# Fitting a nanobody to a bacterial dehydratase surface

This site posed a problem of mixed chemistry. Nonpolar side chains on its strands and helix lay beside polar loops and charged groups, so a binder had to cover the greasy parts without stranding polar atoms away from water. The target was a bacterial tartrate dehydratase beta subunit/class I fumarate hydratase, possibly a single domain of it.

Target: MTEQRRLSLPLNRDELKTLAMGDACLLTGTMYMLRDAGHIRLLAELHEQGSLPYGLDGQAIFYAGPTPPSAGRPFGAVGPTTASRMDFAAPELYHAGIAATLGKGVRSDEVRQACIDTGSVYFVTTGGAAALLAKCVTSGEVVAYDDLGTEALRRIEVVDFPAFVGIDTAGACIYD

Starting nanobody: EVQLVESGGGLVQAGGSLRLSCVASGITIEVTAMAWYRQPPGNERDWVALIMDDLTVYADSVKGRFTVSRDNAKNTLYLQMNSLEPEDTATYYCWDYFKRIWGQGTLVTVSS

Co-folded model of the target and the binder:
Amino acid sequence: MTEQRRLSLPLNRDELKTLAMGDACLLTGTMYMLRDAGHIRLLAELHEQGSLPYGLDGQAIFYAGPTPPSAGRPFGAVGPTTASRMDFAAPELYHAGIAATLGKGVRSDEVRQACIDTGSVYFVTTGGAAALLAKCVTSGEVVAYDDLGTEALRRIEVVDFPAFVGIDTAGACIYD
Amino acid sequence: EVQLVESGGGLVQAGGSLRLSCVASGITIEVTAMAWYRQPPGNERDWVALIMDDLTVYADSVKGRFTVSRDNAKNTLYLQMNSLEPEDTATYYCWDYFKRIWGQGTLVTVSS
């Protein structure tokens, strides 16, 4: 692995194919936060309208729920949750056009296969660094599911957000 | 101020072992992602190992011979190097992915 590779979000499929399992990355641009209950809502909307809502096509989903603002930042802490809890939804969301997800821990074989089938990736980062990750977030707004509080769909702007390629587009997995 | 200080390098004969240490201050190693890199004489810096949460990953050239670990109470990252080869001769650095800082390095020389 080299030193950290700088990537602009959203990533297109040609850029995603250049990523290899274990690559250390610095992400800059727009991504979305959504976790457990929010995924149930998102799947329901996807099934109802047949396409991803809220501009999610080609975007990255960060599995997180933030804490209240602190120290002049949009969020006090932003750390990944256990990604496998979203495995019930992730294959379908990848096939619908989600380009990347970001979390911690192992994924199911179905998620790995979805990454292969769609040319998509799964990024990992550490849950223990939530306060450090929050320093990379420059803005955030709720775009849907506001009644879900911390599990609402949020669009966030990040600068030099550290992540590692956990599953690449060839299906190689950092946990193997 | 964040600092990483490597130690434990030295001269060792091929087949020998060394344990490198990286003492961190100003950052809690338990919660970050850290790596060992090495720079052979006259060459570019090469990645050796990553530790993040309970995940450890190794470069193919060191897999099975090197072990990365940490002692959270001492805020110290370790690299246990076994079955050393002359090709392992390098300055070894620890790196923190979140603060993006290097240690000053510790030299390992493996003689035949």

All structures and binding outcomes here were computed, and none was measured. Residues are numbered sequentially along each chain, not by an antibody scheme.

## The edges of the binding loops

The first candidate changed leucine 50 to tyrosine and arginine 100 to histidine. In CDR2, Leu50 had rested on target Phe164; in CDR3, Arg100 had lain against target Gln4 and Leu26, near Arg6, and formed a salt bridge with Asp160. With these edits, predicted affinity fell sharply. No reliable pose emerged, so the lost salt bridge was only one possible cause.

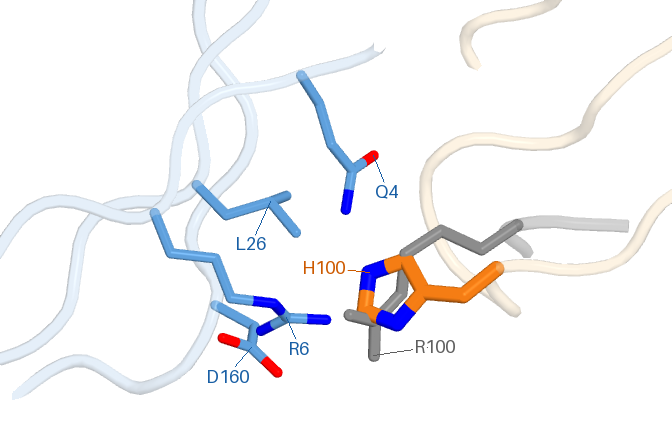
Arginine 100 to histidine, with the old side chain gray, the new one orange, and target Gln4, Arg6, Leu26 and Asp160 blue. Dashes in these pictures mark polar contacts in a single prediction; the discussion ignores those that don't recur across predictions.

Next came threonine 32 to isoleucine in CDR1 and tyrosine 97 to phenylalanine in CDR3. Thr32 had grazed target Thr126, while Tyr97 had contacted target Gln4, Ala24 and Phe164, with a backbone hydrogen bond to Gln4. This candidate badly underperformed the running best in modelled binding. It could not be placed confidently, leaving the cause open.

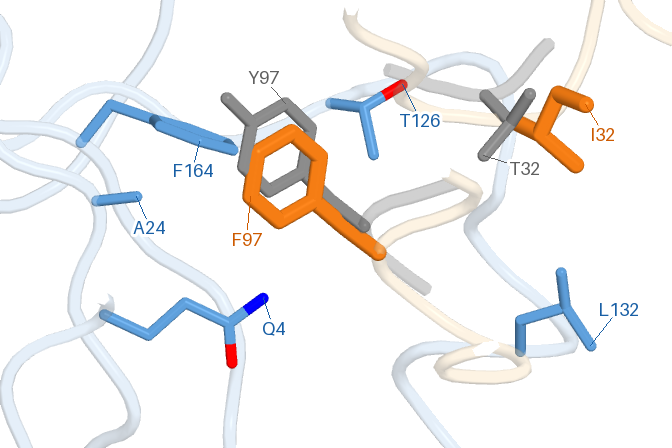
Tyrosine 97 to phenylalanine and threonine 32 to isoleucine, with target Gln4, Ala24, Thr126 and Phe164.

Threonine 32 to valine was paired with aspartate 53 to asparagine in CDR2. Both old residues had met target Thr126, Thr32 lightly and Asp53 through packing and a hydrogen bond. What the pair did was greatly reduce predicted binding. Both edits preserved shape, which hinted that polarity or charge mattered, but there was no trustworthy pose to check.

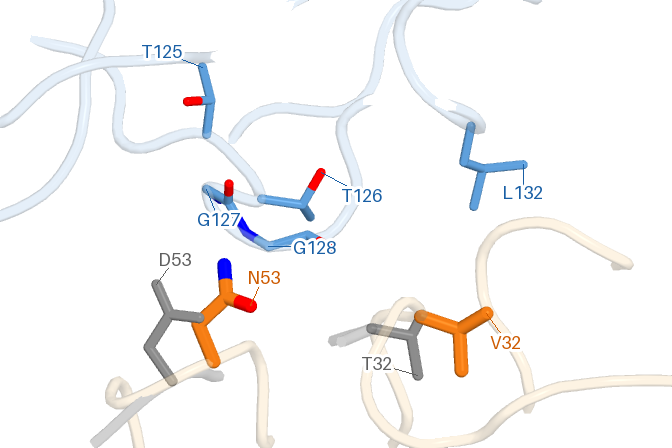
Aspartate 53 to asparagine and threonine 32 to valine, with target Thr125 through Gly128.

## CDR2 and its surroundings

Leucine 50 to lysine put a long, charged side chain where leucine had touched target Phe164. Modelled engagement with the target intensified, and this became the running best. Lys50 hydrogen-bonded to the backbone of target Gly22, and binder Trp95 gained contact with target Glu3. Reaching a backbone carbonyl was probably worth more than the leucine's packing.

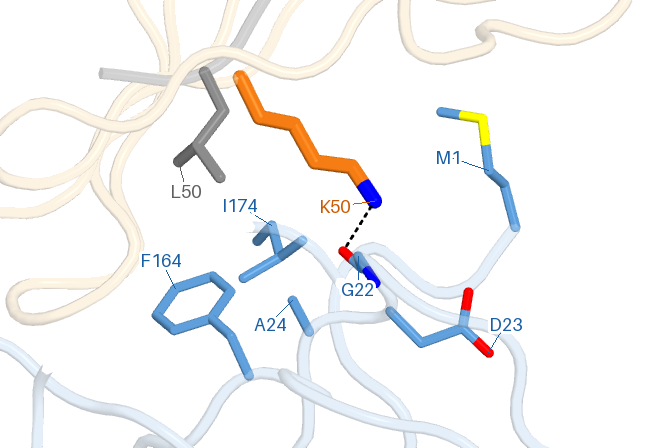
Leucine 50 to lysine, with target Gly22, Asp23, Ala24 and Phe164.

On that background, aspartate 53 to threonine replaced a hydrogen-bonding partner of target Thr126. The computed strength of binding shrank. Thr53 only brushed target Thr126, Gly127 and Gly128, and binder Met52 lost its contact with target Thr125. Threonine's hydroxyl probably could not reach as the carboxylate had.

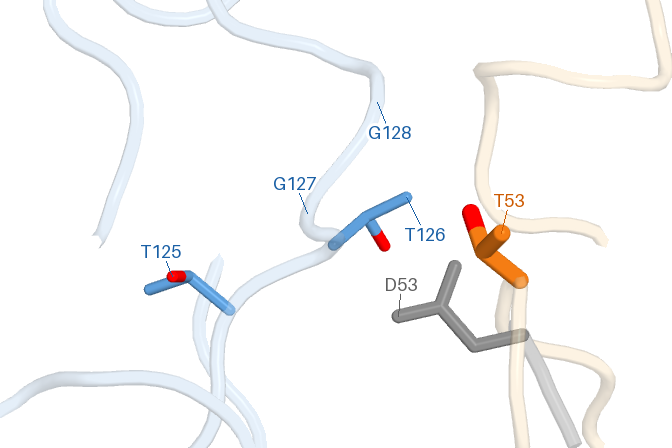
Aspartate 53 to threonine, with target Thr125 through Gly128.

Another candidate combined valine 31 to leucine in CDR1 with leucine 55 to tyrosine in CDR2. Val31 had sat against target Gly128, and Leu55 against target Ile174 and Tyr175. Predicted affinity dropped steeply, and no dependable complex formed. Either larger side chain might have crowded the interface.

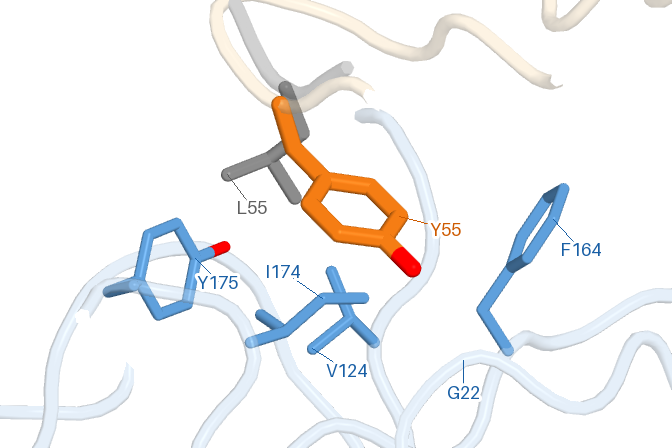
Leucine 55 to tyrosine, with target Val124, Phe164, Ile174 and Tyr175.

Leucine 55 to glutamine altered only the contact with target Ile174 and Tyr175. This binder fell far short of the running best in predicted binding. Its pose was uncertain, but a polar amide was presumably a poor substitute for leucine against those hydrophobic side chains.

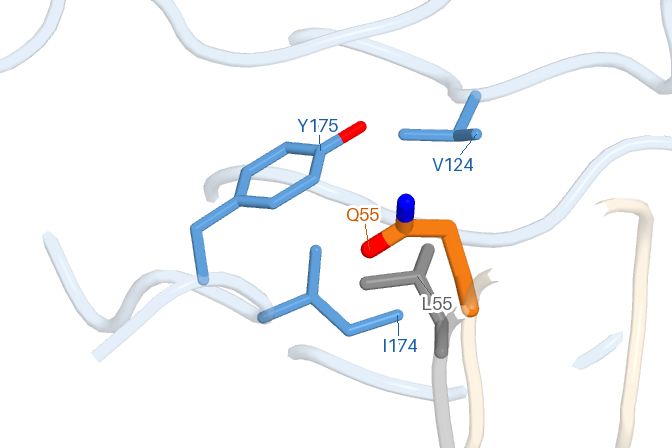
Leucine 55 to glutamine, with target Val124, Ile174 and Tyr175.

## CDR3 and neighboring CDR1

Tryptophan 95 to leucine replaced the ring at the base of CDR3 that had leaned on target Glu3. The edit cut modelled binding severely. Leu95 kept no stable contact, and binder Phe98 and Arg100 lost their packing against target Leu133 and Leu26, respectively. The ring may therefore have helped position the rest of the loop.

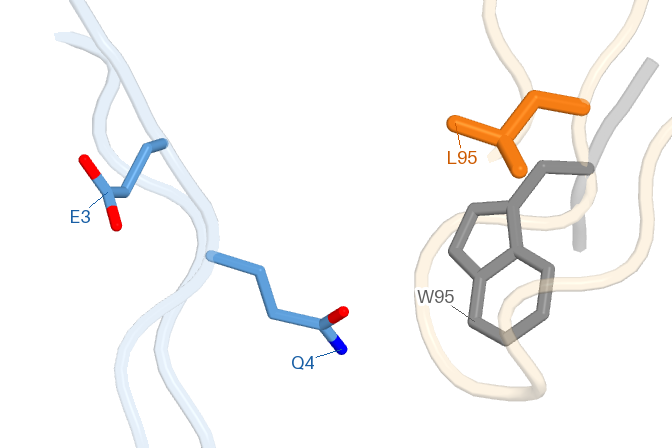
Tryptophan 95 to leucine, with target Glu3 and Gln4.

Lysine 50 to leucine, a reversion, came with phenylalanine 98 to asparagine. Lys50 had bonded to target Gly22, and Phe98 had nestled among target Thr126, Ala129, Leu132, Leu133 and Pro162. Predicted engagement faded markedly. Leu50 returned to target Phe164, Asn98 retained only target Leu132, and binder Tyr37 and Met52 lost some packing. A small amide probably filled the largely nonpolar pocket poorly, though the reversion also surrendered an earlier gain.

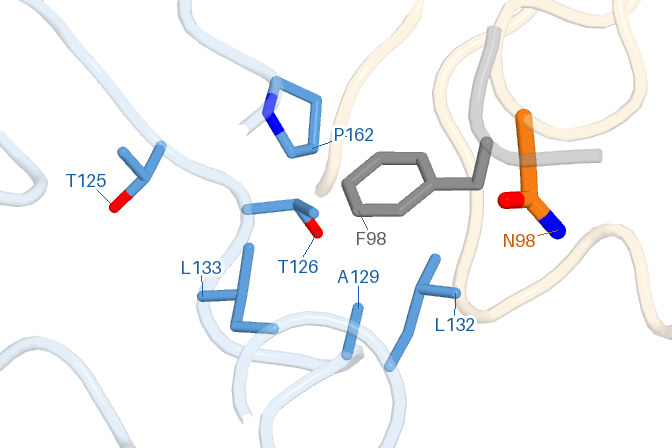
Phenylalanine 98 to asparagine, with target Thr126, Ala129, Leu132, Leu133 and Pro162.

Tyrosine 97 to methionine and phenylalanine 98 to tyrosine changed adjacent rings, one against target Gln4, Ala24 and Phe164, the other in that pocket. Computed binding strength shrank greatly. Met97 touched target Ala24, Pro162, Ala163 and Phe164 but lacked the backbone bond to Gln4, although binder Trp95 now reached that residue. Tyr98 kept the pocket contacts except target Leu133. Either the lost bond or a hydroxyl in greasy surroundings could have been responsible.

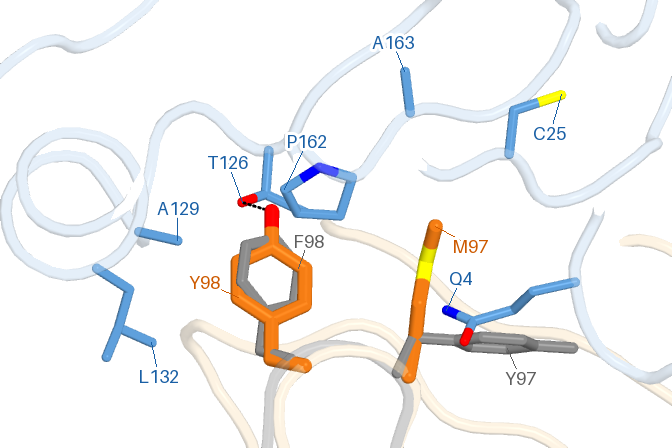
Phenylalanine 98 to tyrosine and tyrosine 97 to methionine, with target Gln4, Thr126, Leu132 and Pro162.

Valine 31 to aspartate, beside target Gly128, accompanied phenylalanine 98 to glycine in the same pocket. So modified, the binder's predicted affinity plunged. Gly98 held no lasting contact, and Asp31 merely skimmed target Gly128 and Ala129. The hydrogen bonds from binder Asp53 and Tyr97 disappeared, as did Arg100's packing against target Gln4. Emptying the pocket plausibly loosened the interface, although neither edit was tested alone.

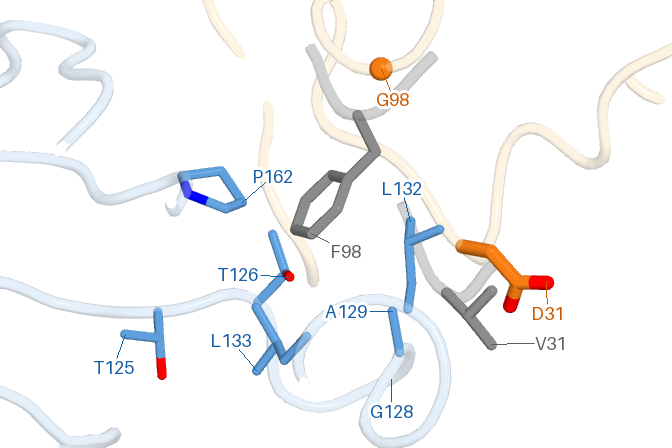
Phenylalanine 98 to glycine and valine 31 to aspartate, with target Gly128, Ala129, Leu132, Leu133 and Pro162.

Valine 31 to tyrosine and tryptophan 95 to lysine changed the residues facing target Gly128 and Glu3, respectively. This candidate trailed the running best by a wide margin in modelled binding, and had no convincing pose. Added bulk in CDR1 and the missing ring in CDR3 were both plausible causes.

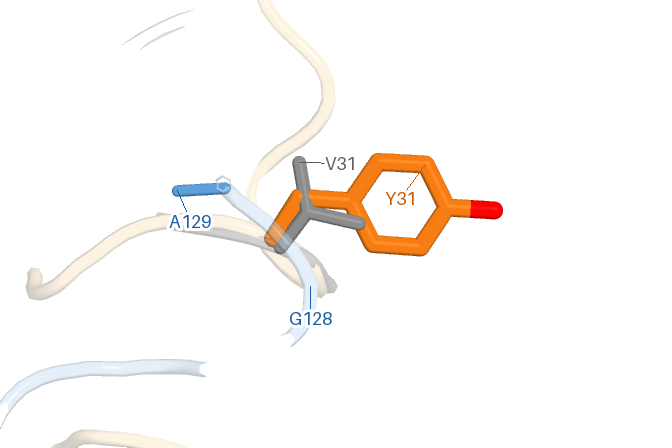
Valine 31 to tyrosine, laid onto the earlier design's pose, with target Gly128 and Ala129.

## Target Phe164 and the flanking loops

Alanine 33 to tryptophan enlarged a CDR1 residue that had touched target Phe164. Its effect was to reduce predicted binding. Trp33 spread across target Thr125, Thr126, Pro162, Ala163 and Phe164, but binder Met52 lost target Thr125 and Thr126, and binder Phe98 lost target Leu133. The indole apparently won its contacts by displacing well-seated neighbors.

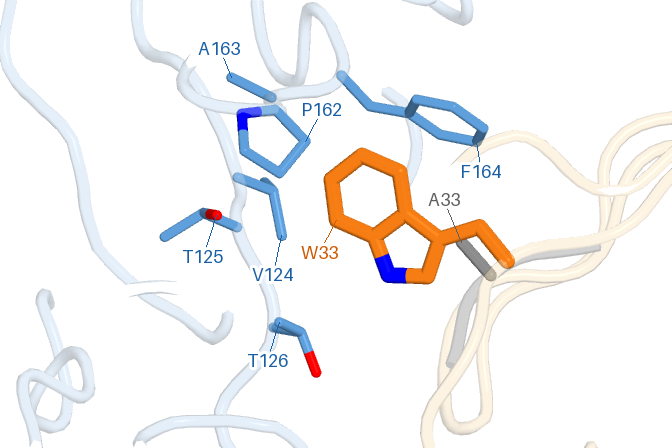
Alanine 33 to tryptophan, with target Thr125, Thr126, Pro162, Ala163 and Phe164.

Leucine 55 to phenylalanine was combined with tyrosine 97 to arginine. Leu55 had covered target Ile174 and Tyr175, and Tyr97 had lain across target Gln4, Ala24 and Phe164. Modelled engagement weakened drastically, with no well-defined complex. A charge against nonpolar surface may have been costly, but the bulkier residue 55 could not be excluded.

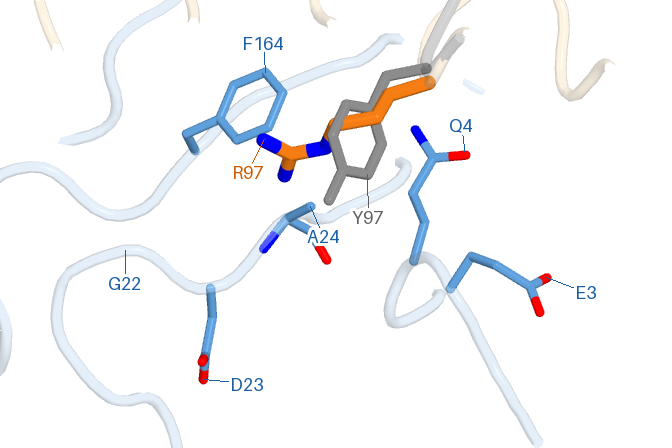
Tyrosine 97 to arginine, laid onto the earlier design's pose, with target Gln4, Ala24 and Phe164.

Valine 31 to aspartate and tryptophan 95 to tyrosine revisited the contacts with target Gly128 and Glu3. Predicted binding strength grew, making this the running best. Asp31 lay against target Gly128 with a backbone-to-backbone hydrogen bond to Ala129, while Tyr95 kept target Glu3 and added a hydrogen bond to Gln4. Binder Lys99 gained contact with target Leu132, and binder Asp53 lost its packing against target Thr126 but kept the hydrogen bond. Tyrosine seemed to preserve the ring's support while adding a polar link, though the credit could not be divided between the edits.

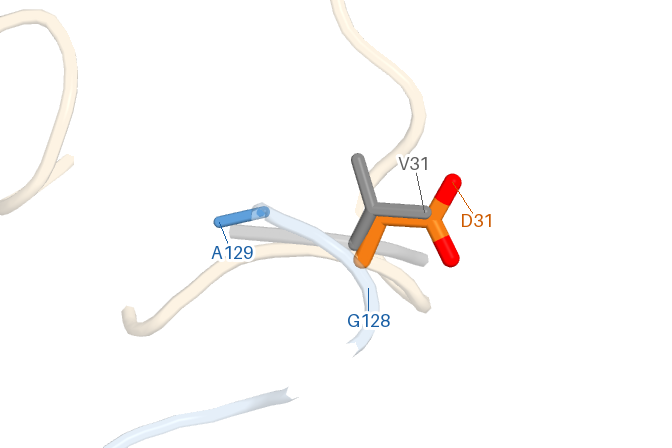
Valine 31 to aspartate, with target Gly128 and Ala129.

## The whole interface

The best design carried valine 31 to aspartate, leucine 50 to lysine and tryptophan 95 to tyrosine. It had a confidently modelled interface and was predicted to bind far better than the starting nanobody.

Final nanobody: EVQLVESGGGLVQAGGSLRLSCVASGITIEDTAMAWYRQPPGNERDWVAKIMDDLTVYADSVKGRFTVSRDNAKNTLYLQMNSLEPEDTATYYCYDYFKRIWGQGTLVTVSS

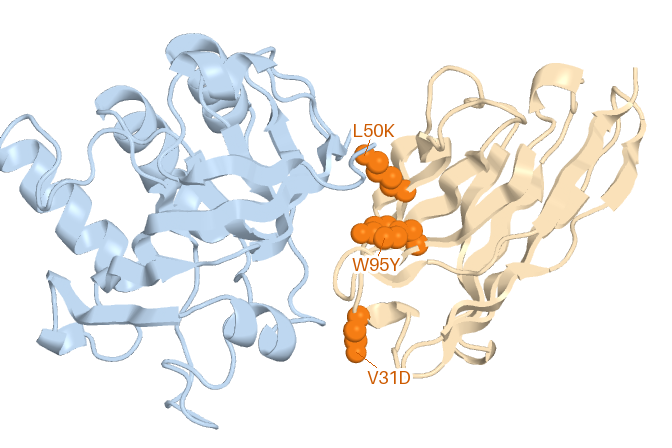
The final complex, with the target pale blue, the binder pale orange, and binder Asp31, Lys50 and Tyr95 as orange spheres.

The predictions favored a nonpolar center: binder Phe98 in the pocket by target Leu132, Leu133 and Pro162, binder Tyr97, Met52 and a small Ala33 around target Phe164, and binder Leu55 against target Ile174 and Tyr175. Around it they favored polar groups that reached a partner, namely Lys50 to the target's Gly22 backbone, Asp53 to target Thr126 and Arg100 to target Asp160. An aromatic ring suited position 95, with tyrosine faring best alongside Asp31. Met52 was never varied, and the evidence for positions 31, 97, 98 and 100 came only from paired edits.

The clearest things to avoid were threonine at 53, a polar amide at 55, loss of the ring at 95, and bulk at 33 that added contacts at its neighbors' expense.